# Designing a minibinder for a DUF4367 domain-containing protein

The target is a DUF4367 domain-containing protein from Faecalibacterium.

Target sequence: IEMQLTYQMDGEPLEQLPNGYSDHYVPDGFERDYERGYDNEISFLHAYVDANDKSIFYYVDCSVIQDYGQIETFDNEHTVYERIKVGTADATLGTNNSGGRTGYVLVWEKDGISHTIIGKISREELLRIAESIS

Starting binder sequence: MKVYVEVWLFNGELHEFEFDVKSDTFDEEVAEAIAEAAEEELAERGIDADEIFFWKQRSPEGGVSKIIFR

Predicted structure:
């Protein structure tokens, strides 16, 4: 089974992320892991880990969509995907249940920016993080 | 074309790979070959495929997003 996501610009691509563009909500008990990730004008990856259990983590990954488009392929052997909303944006939520471990991936495009959140956090917290990105 | 692979492990590790492929078309056959190569690299590092939480491949040169089910 194949699912294809196409990110295409409706106008000129952004030259950079808006000033201050970031996630603005961090669930209680999580702290930023500056040893991982990156941050520049067109993209960032922010990593967070639970203060008491380093195996509990999430990442927020945002990038300006380029005028040449993007191809992304995703694992589906252990992940079940569904369509949901982040605000007014259509999004794809993947749920991975492997070996008693549950994690989520959430992917969506809005205003020329590609968003991905991946982590071992509740679905409700994941959506709060997603809604905080501006 | 270049294809970038991000492999996310259940322990929180992110492993990144870059592959050069001769095809100018990013299709299921290319994606499968790259996934196998990435799993082999992880296996050489002692990482079992069962430890993979999530992965994705992307190619800016390909121009179309595609989700591959494995």
């Amino acid at each position: 089974i194949e699912m294809q996501l196409t990110y295409q610009m409706d106008g000129e691509p952004l030259e950079q992320l808006p000033n201050g563009y970031s996630d603005h909500y961090v669930p209680d008990g999580f702290e930023r892991d500056y040893e991982r990730g990156y941050d520049n004008e067109i993209s960032f990856l922010h990593a967070y880990v639970d203060a008491n259990d380093k195996s509990i983590f999430y990442y927020v990954d945002c990038s300006v969509i380029q005028d040449y488009g993007q191809i992304e392929t995703f694992d589906n052997e252990h992940t079940v995907y569904e369509r949901i909303k982040v605000g007014t944006a259509d999004a794809t939520l993947g749920t991975n249940n492997s070996g008693g471990r549950t994690g989520y991936v959430l992917v969506w495009e809005k205003d020329g920016i590609s968003h991905t959140i991946i982590g071992k956090i509740s679905r409700e917290e994941l959506l709060r993080i997603a809604e905080s990105i501006s | 074309m270049k294809v970038y692979v991000e492999v996310w492990l259940f322990n929180g590790e992110l492993h990144e790979f870059e592959f050069d492929v001769k095809s100018d078309t990013f299709d299921e056959e290319v994606a499968e070959a790259i996934a196998e190569a990435a799993e082999e690299e992880l296996a050489e590092r002692g990482i079992d495929a069962d430890e993979i939480f999530f992965w994705k491949q992307r190619s800016p040169e390909g121009g179309v997003s595609k989700i591959i089910f494995r």

All structures and binding effects here are computed predictions, not experimental measurements.

## The binder's strands

What does isoleucine in place of Arg58, with leucine in place of Ser65, do in the binder's third and fourth strands?

Predicted binding is essentially unchanged. Ile58 rests on target Gln70 instead of Glu72, and Leu65 gives up serine's side-chain hydrogen bonds while reaching target Tyr7. The parent sequence, meaning the best design so far, remains the starting one.

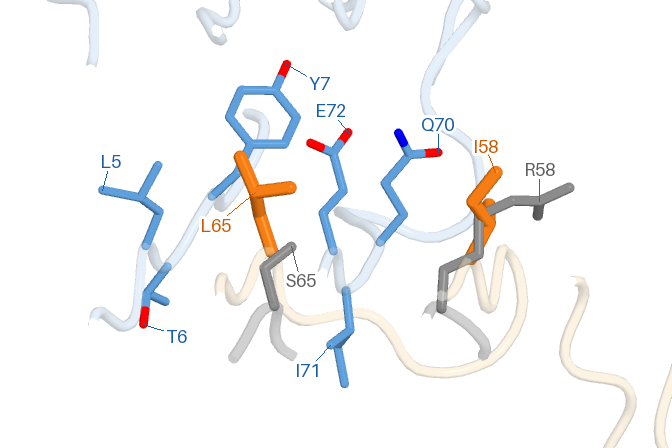
Leucine in place of Ser65 and isoleucine in place of Arg58, with old side chains gray, new ones orange, and target residues including Tyr7 and Gln70 blue. In every panel, a dashed line is a polar contact in that particular model; the text follows the consensus of the predictions, so the two can differ.

How does the fourth strand respond to tyrosine in place of Ser65 and valine in place of Ile67?

Predicted binding stays about level, so neither is kept. Tyr65 hydrogen-bonds to target Glu72, while the shorter Val67 keeps target Phe74 but loses Met3, Leu5 and Glu72. Gains and losses may cancel.

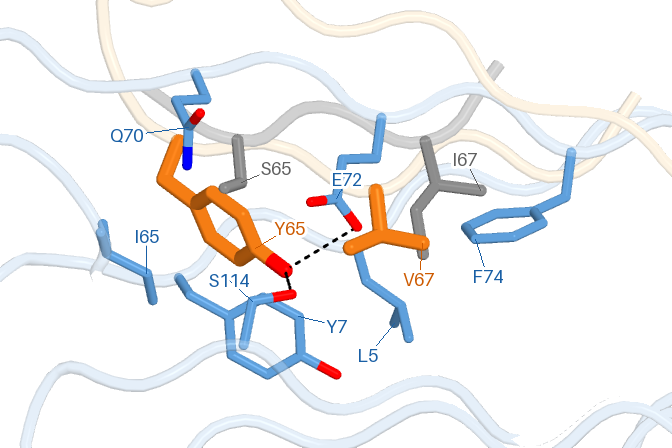
Tyrosine in place of Ser65 and valine in place of Ile67 near target Glu72 and Phe74, with the old binder overlaid.

What follows from leucine in place of both Val21 (second strand) and Phe53 (third), with tyrosine in place of nearby Trp55?

Predicted binding is reduced, and the parent sequence stands. Phe53 had nestled among target Phe57, Tyr104 and Ile118, Trp55 lay against target Asp75, and Val21 had no steady contact. The variant cannot be placed reliably on the target, so its contacts offer no explanation.

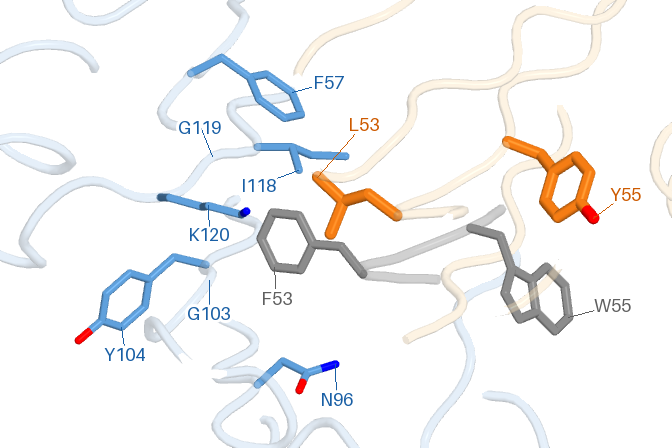
Leucine in place of Phe53 and tyrosine in place of Trp55, with target Phe57, Tyr104 and Ile118.

What happens with lysine in place of Glu6, on the first strand, and arginine in place of Ser65?

Predicted binding is improved, and both mutations carry forward. Glu6 sat near the similarly negative target Asp61; Lys6 forms a salt bridge with it and hydrogen-bonds to target Tyr38. Arg65 trades serine's hydrogen bonds for a salt bridge to target Glu109. Matching these acidic sites probably helps, though neither mutation is tested alone.

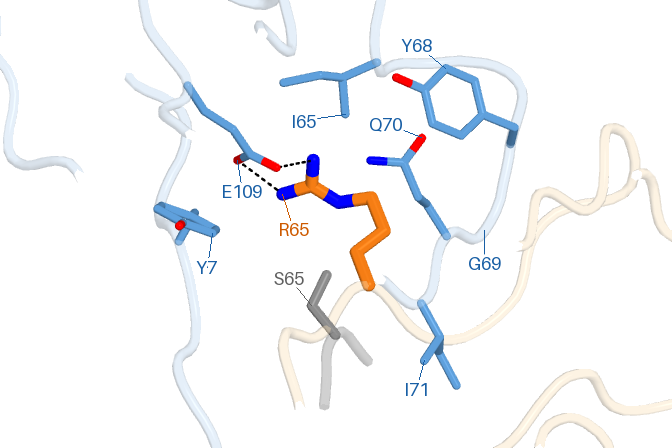
Arginine in place of Ser65, with target Ile65, Gly69 and Glu109.

## The third and fourth strands

How does isoleucine in place of Trp55 fare alongside alanine in place of Arg65?

This step improves predicted binding and becomes the parent sequence. Ile55 only grazes target Thr73, where tryptophan had packed. Ala65 loses the bridge to target Glu109 but gains a backbone hydrogen bond with target Tyr7. Isoleucine's preference for strands may contribute, but the contacts give no clear reason.

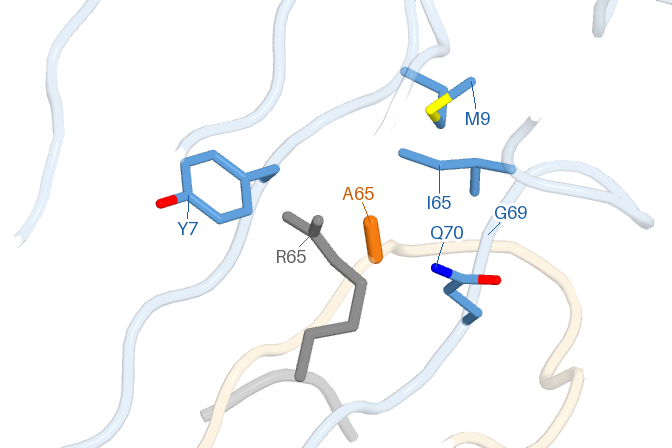
Alanine in place of Arg65 near target Tyr7 and Ile65, with the old binder overlaid.

What comes of threonine in place of Lys56 and tyrosine in place of Ile67?

The pair reduces predicted binding and is dropped. Short, neutral Thr56 loses lysine's salt bridge to target Asp61 and hydrogen bond to Thr116. Tyr67 exchanges a backbone bond with target Leu5 for contacts with Val107 and Ser114, which apparently do not compensate.

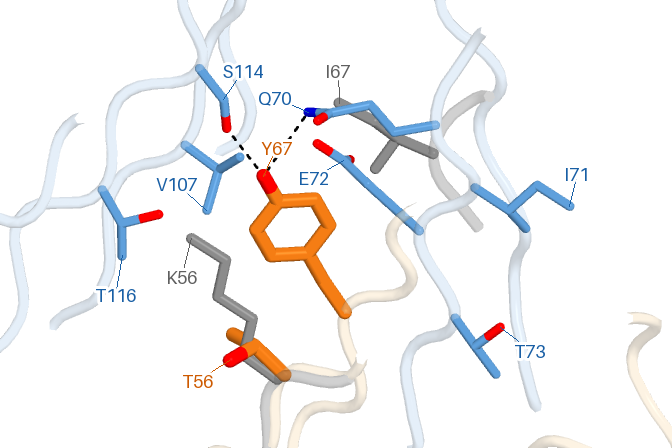
Tyrosine in place of Ile67 and threonine in place of Lys56 near target Val107, Ser114 and Thr116, with the old binder overlaid.

What is the effect of isoleucine in place of Ala65 and leucine in place of Phe69, both on the fourth strand?

There is no appreciable change in predicted binding, and the parent sequence stays. Binder Ile65 adds packing against target Ile65 and Glu109. Leu69 meets the same target residues as phenylalanine, Met3, Tyr81 and Thr92, suggesting that this patch accepts either hydrophobic side chain.

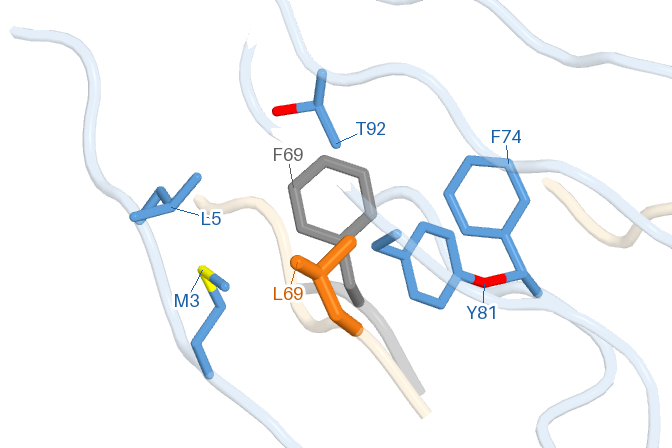
Leucine in place of Phe69, with target Met3, Tyr81 and Thr92.

## Around the target's N-terminal segment

How does the binder fare with leucine in place of Glu16, on its second strand, and tyrosine in place of Glu28, on its helix?

Predicted binding is reduced, so neither is retained. Glu16 had brushed target Tyr38, whereas Leu16 has no steady partner. Tyr28 removes a like-charge pairing with target Glu2 but scarcely reaches it. These marginal contacts do not explain the decline.

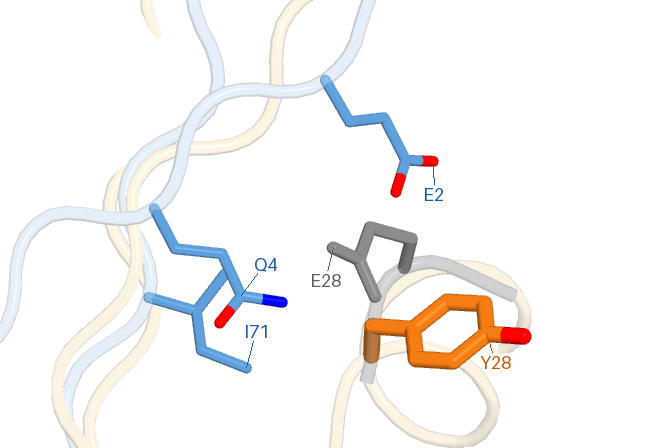
Tyrosine in place of Glu28, with target Glu2, Gln4 and Ile71.

What about tyrosine in place of both Ile67 and Phe69?

Predicted binding is reduced relative to the parent sequence, which stays. Tyr67 touches target Leu5 but loses the backbone bond to it. Tyr69 leaves target Met3, Tyr81 and Thr92 for Gln4, perhaps because its hydroxyl fits that patch poorly.

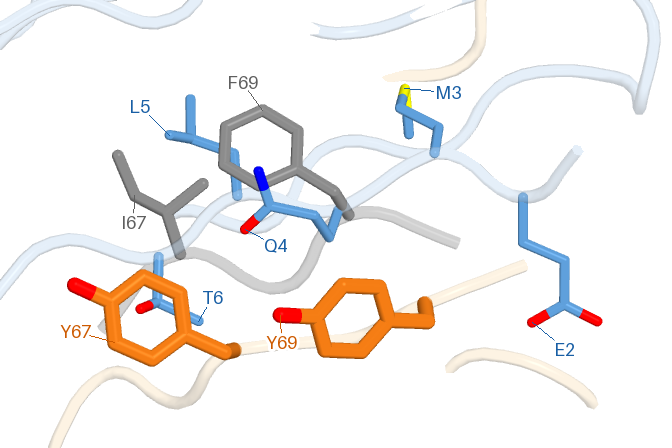
Tyrosine in place of Phe69 and Ile67 near target Met3, Gln4 and Leu5, with the old binder overlaid.

## The target's strands and neighboring loops

What results from arginine in place of Phe54, on the third strand, and leucine in place of Ile68, on the fourth?

Predicted binding is greatly reduced, and both are discarded. Phe54 lay against hydrophobic target Phe74, Val105 and Ile118. Arg54 brings a charge there and bridges to target Asp61 and Glu72, while binder Lys6 loses its own bridge. Burying that charge may be costly. Leu68 looks milder, keeping the backbone bond to target Glu72 and adding one to Phe74.

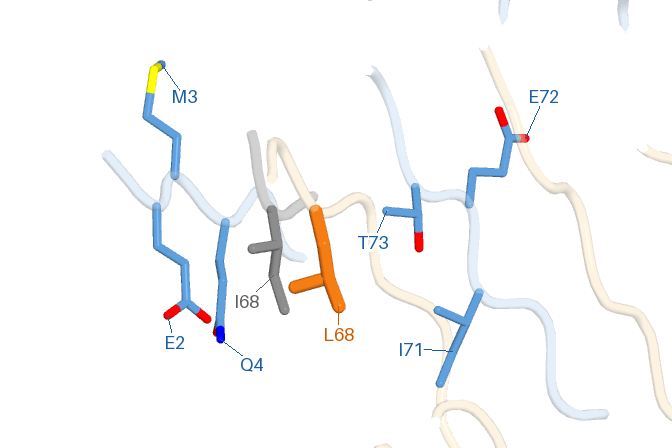
Leucine in place of Ile68, with target Gln4, Ile71 and Glu72.

How do tyrosine in place of loop residue Glu61, arginine in place of Ala65 and glutamine in place of Ile67 perform together?

They greatly improve predicted binding, and all three enter the parent sequence. Arg65 regains the salt bridge to target Glu109, and Gln67 hydrogen-bonds to target Glu72 while lying against Leu5 and Phe74. These contacts replace backbone bonds to target Tyr7 and Leu5, and may suit a surface that mixes acidic and hydrophobic groups. Glu61 had skimmed target Tyr68, and Tyr61 has no lasting contact. The credit cannot be divided.

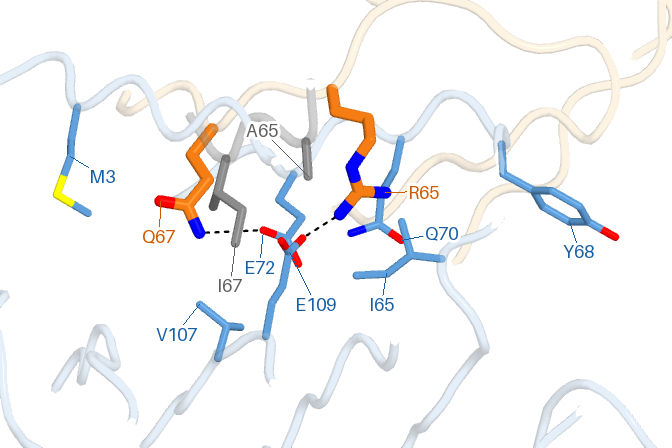
Glutamine in place of Ile67 and arginine in place of Ala65, with target Ile65, Glu72 and Glu109.

What happens with methionine in place of Trp8, on the first strand, and valine in place of loop residue Pro60?

Predicted binding is sharply reduced, and neither is kept. Met8 still meets target Tyr59 and Ile118, and Val60 still meets target Tyr68, but the binder shifts and its Phe10 loses target Asp75 and His78. The broad indole ring or the rigid proline may help hold the pose.

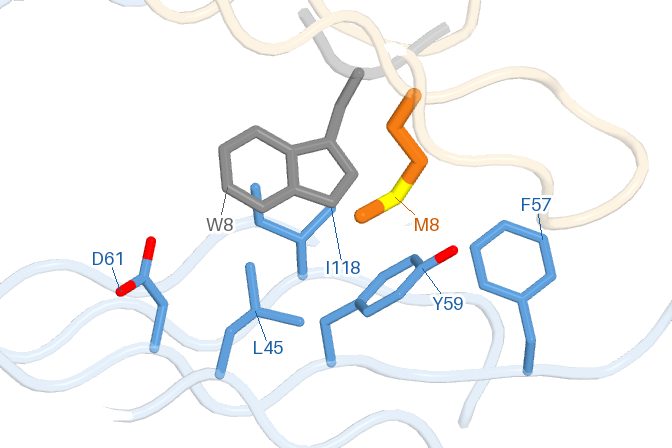
Methionine in place of Trp8, with target Phe57, Tyr59 and Ile118.

Across three strands, what do leucine in place of Glu16, threonine in place of Gln57 and glutamine in place of Lys66 do?

A large reduction in predicted binding rules this step out. Leu16 loses glutamate's faint contacts, the backbone bond at position 57 moves from target Ile71 to Thr73, and Gln66 adds a hydrogen bond to target Thr6. The binder sits differently, so altered strand pairing may outweigh the new bonds.

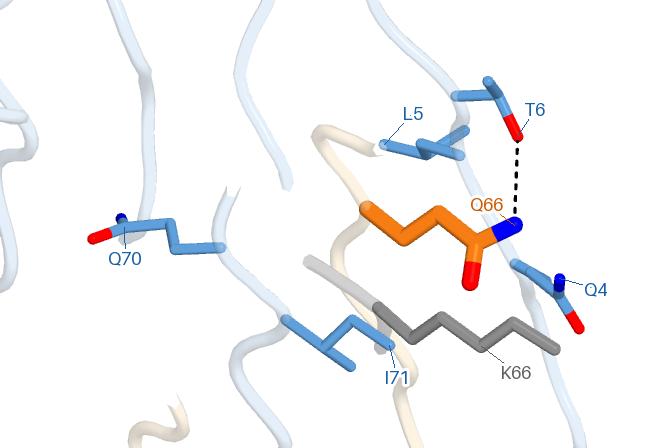
Glutamine in place of Lys66, with target Thr6, Gln70 and Ile71.

What is the result of glutamate in place of both Lys6 and Arg58?

Predicted binding is strongly reduced, leaving the parent sequence in place. Glu6 forfeits the bonds to target Asp61 and Tyr38, Glu58 loses arginine's hold on target Val64, Tyr68 and Gln70, and the pose moves. Extra negative charge probably suits this acidic face poorly.

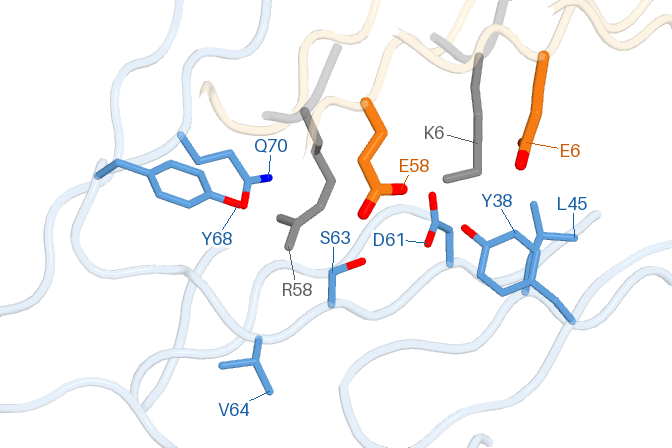
Glutamate in place of Arg58 and Lys6, with target Tyr38, Asp61, Tyr68 and Gln70.

## The binder's loops and adjoining strands

In the loop before the fourth strand, how do leucine in place of Gly62 and isoleucine in place of Val64 fare?

They reduce predicted binding and are not kept. Ile64 preserves valine's contacts with target Gln70 and Ile71, but Leu62 loses the backbone bond to target Gly69. Glycine may permit a turn that leucine adopts less easily.

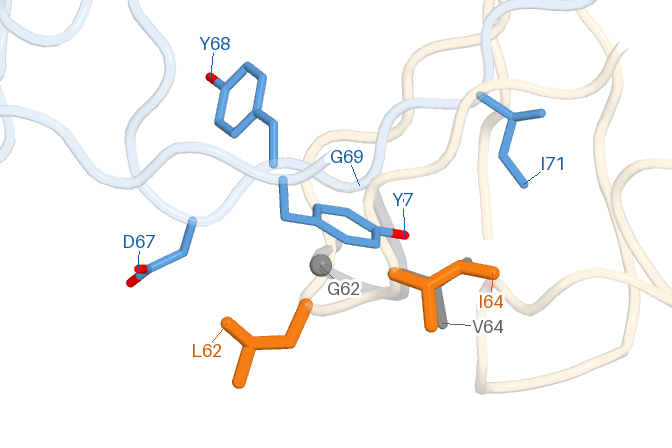
Isoleucine in place of Val64 and leucine in place of Gly62, with target Asp67, Gly69 and Ile71.

What follows from tryptophan in place of Phe53 and alanine in place of Arg65?

Predicted binding is reduced, so the parent sequence holds. The larger Trp53 reaches target Phe57 and Lys120 but leaves Thr79 and Val105, and Ala65 loses the bridge to target Glu109. Because Ala65 accompanied an earlier improvement, the larger ring or the changed surroundings may matter here.

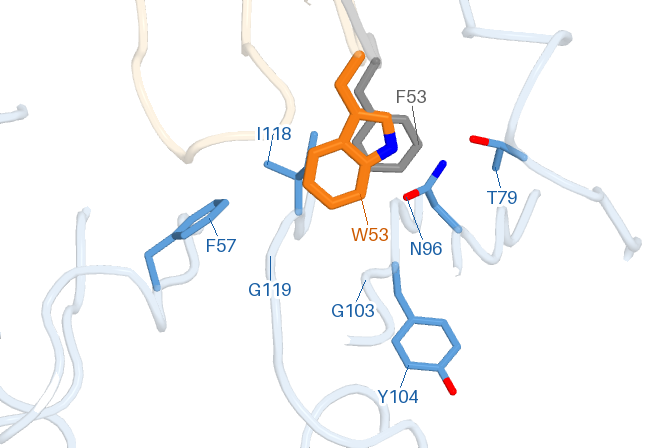
Tryptophan in place of Phe53, with target Phe57, Asn96, Tyr104 and Ile118.

How about glutamine in place of Arg58, with tyrosine in place of the binder's C-terminal Arg70?

This step reduces predicted binding and is set aside. Gln58 hydrogen-bonds to target Ser63 and Gln70 but loses Val64 and Tyr68. Tyr70 keeps arginine's contacts with target Thr73, Phe74 and Asn76. Shorter reach at position 58, or losing two positive charges, could be responsible.

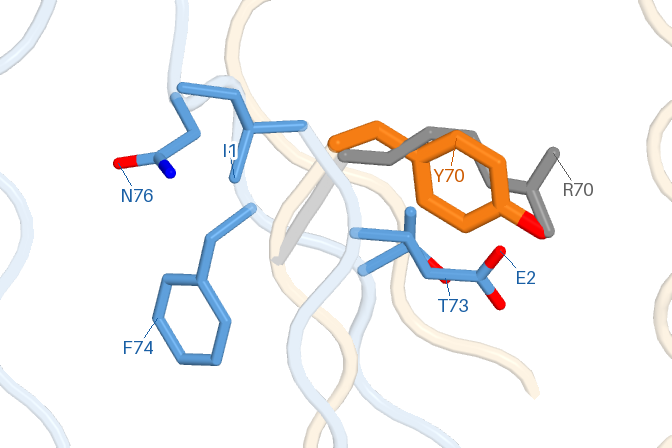
Tyrosine in place of Arg70, with target Thr73, Phe74 and Asn76.

What do glutamine in place of Lys6 and leucine in place of loop residue Phe10 bring?

Predicted binding is greatly reduced, and both are dropped. Neutral Gln6 loses the salt bridge to target Asp61 and the hydrogen bond to Tyr38. The smaller Leu10 keeps target Asn96 but no longer covers Asp75, His78 or Ser98. Either loss could matter.

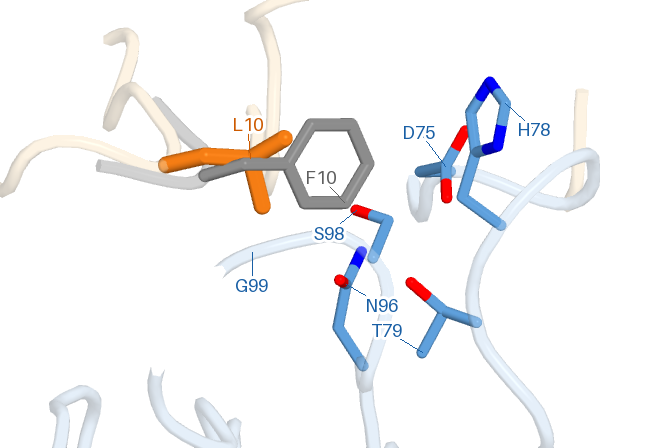
Leucine in place of Phe10, with target Asp75, His78, Asn96 and Ser98.

How does the third strand respond to tyrosine in place of Phe53 and methionine in place of Gln57?

The result is a large reduction in predicted binding, and neither is retained. Tyr53 keeps phenylalanine's contacts and adds hydrogen bonds to target Asn96 and Val105, while Met57 keeps the backbone bond to target Ile71. These local contacts do not explain the drop, although binder Gly62 loses its bond to target Gly69.

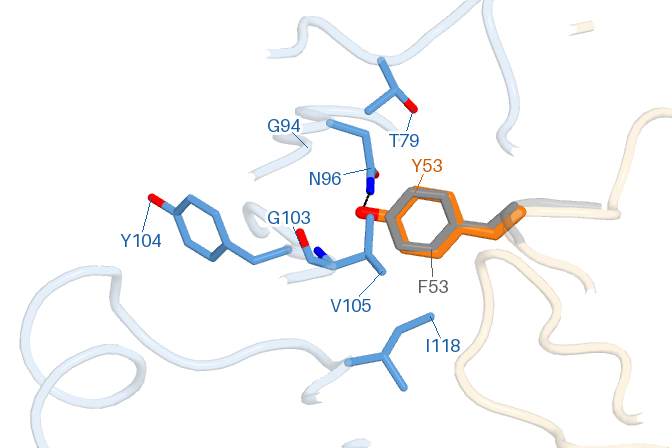
Tyrosine in place of Phe53, with target Asn96, Tyr104, Val105 and Ile118.

## The whole interface

The best design carries lysine in place of Glu6, isoleucine in place of Trp55, tyrosine in place of Glu61, arginine in place of Ser65 and glutamine in place of Ile67. Its predicted binding is greatly improved over the start, and its interface is modelled with confidence.

Final binder sequence: MKVYVKVWLFNGELHEFEFDVKSDTFDEEVAEAIAEAAEEELAERGIDADEIFFIKQRSPYGGVRKQIFR

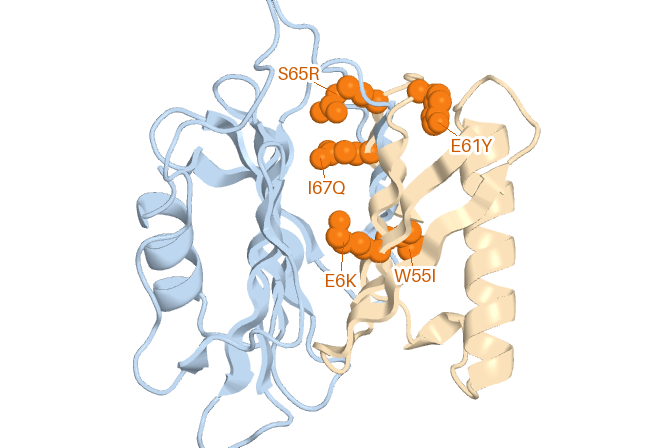
The final complex, with the target pale blue, the binder pale orange and side chains that differ from the start as orange spheres.

Since every step combines mutations, preferences at single positions are inferences. The predictions favor a binder whose third and fourth strands, with the loop between them, make backbone hydrogen bonds along target Gly69 to Asn76. They also favor positive charge facing the target's acidic residues: binder Lys6 and Lys56 at target Asp61, and binder Arg65 at target Glu109, although position 65 tolerates several side chains. Long polar side chains suit binder positions 58 and 67, where arginine bonds to target Gln70 and glutamine to target Glu72.

Aromatic rings supply much of the modelled packing. Binder Trp8, Phe53 and Phe54 gather around target Ile118, binder Phe10 covers target His78 and Asn96, and binder Phe69, where leucine also appears acceptable, meets target Met3 and Tyr81.

The predictions disfavor designs with acidic residues at binder positions 6 and 58, a charge at 54, replacements for Phe53, smaller side chains at 8 and 10, tyrosine at 67 or leucine at 16. They also favor leaving Pro60 and Gly62 intact in the binder's loop.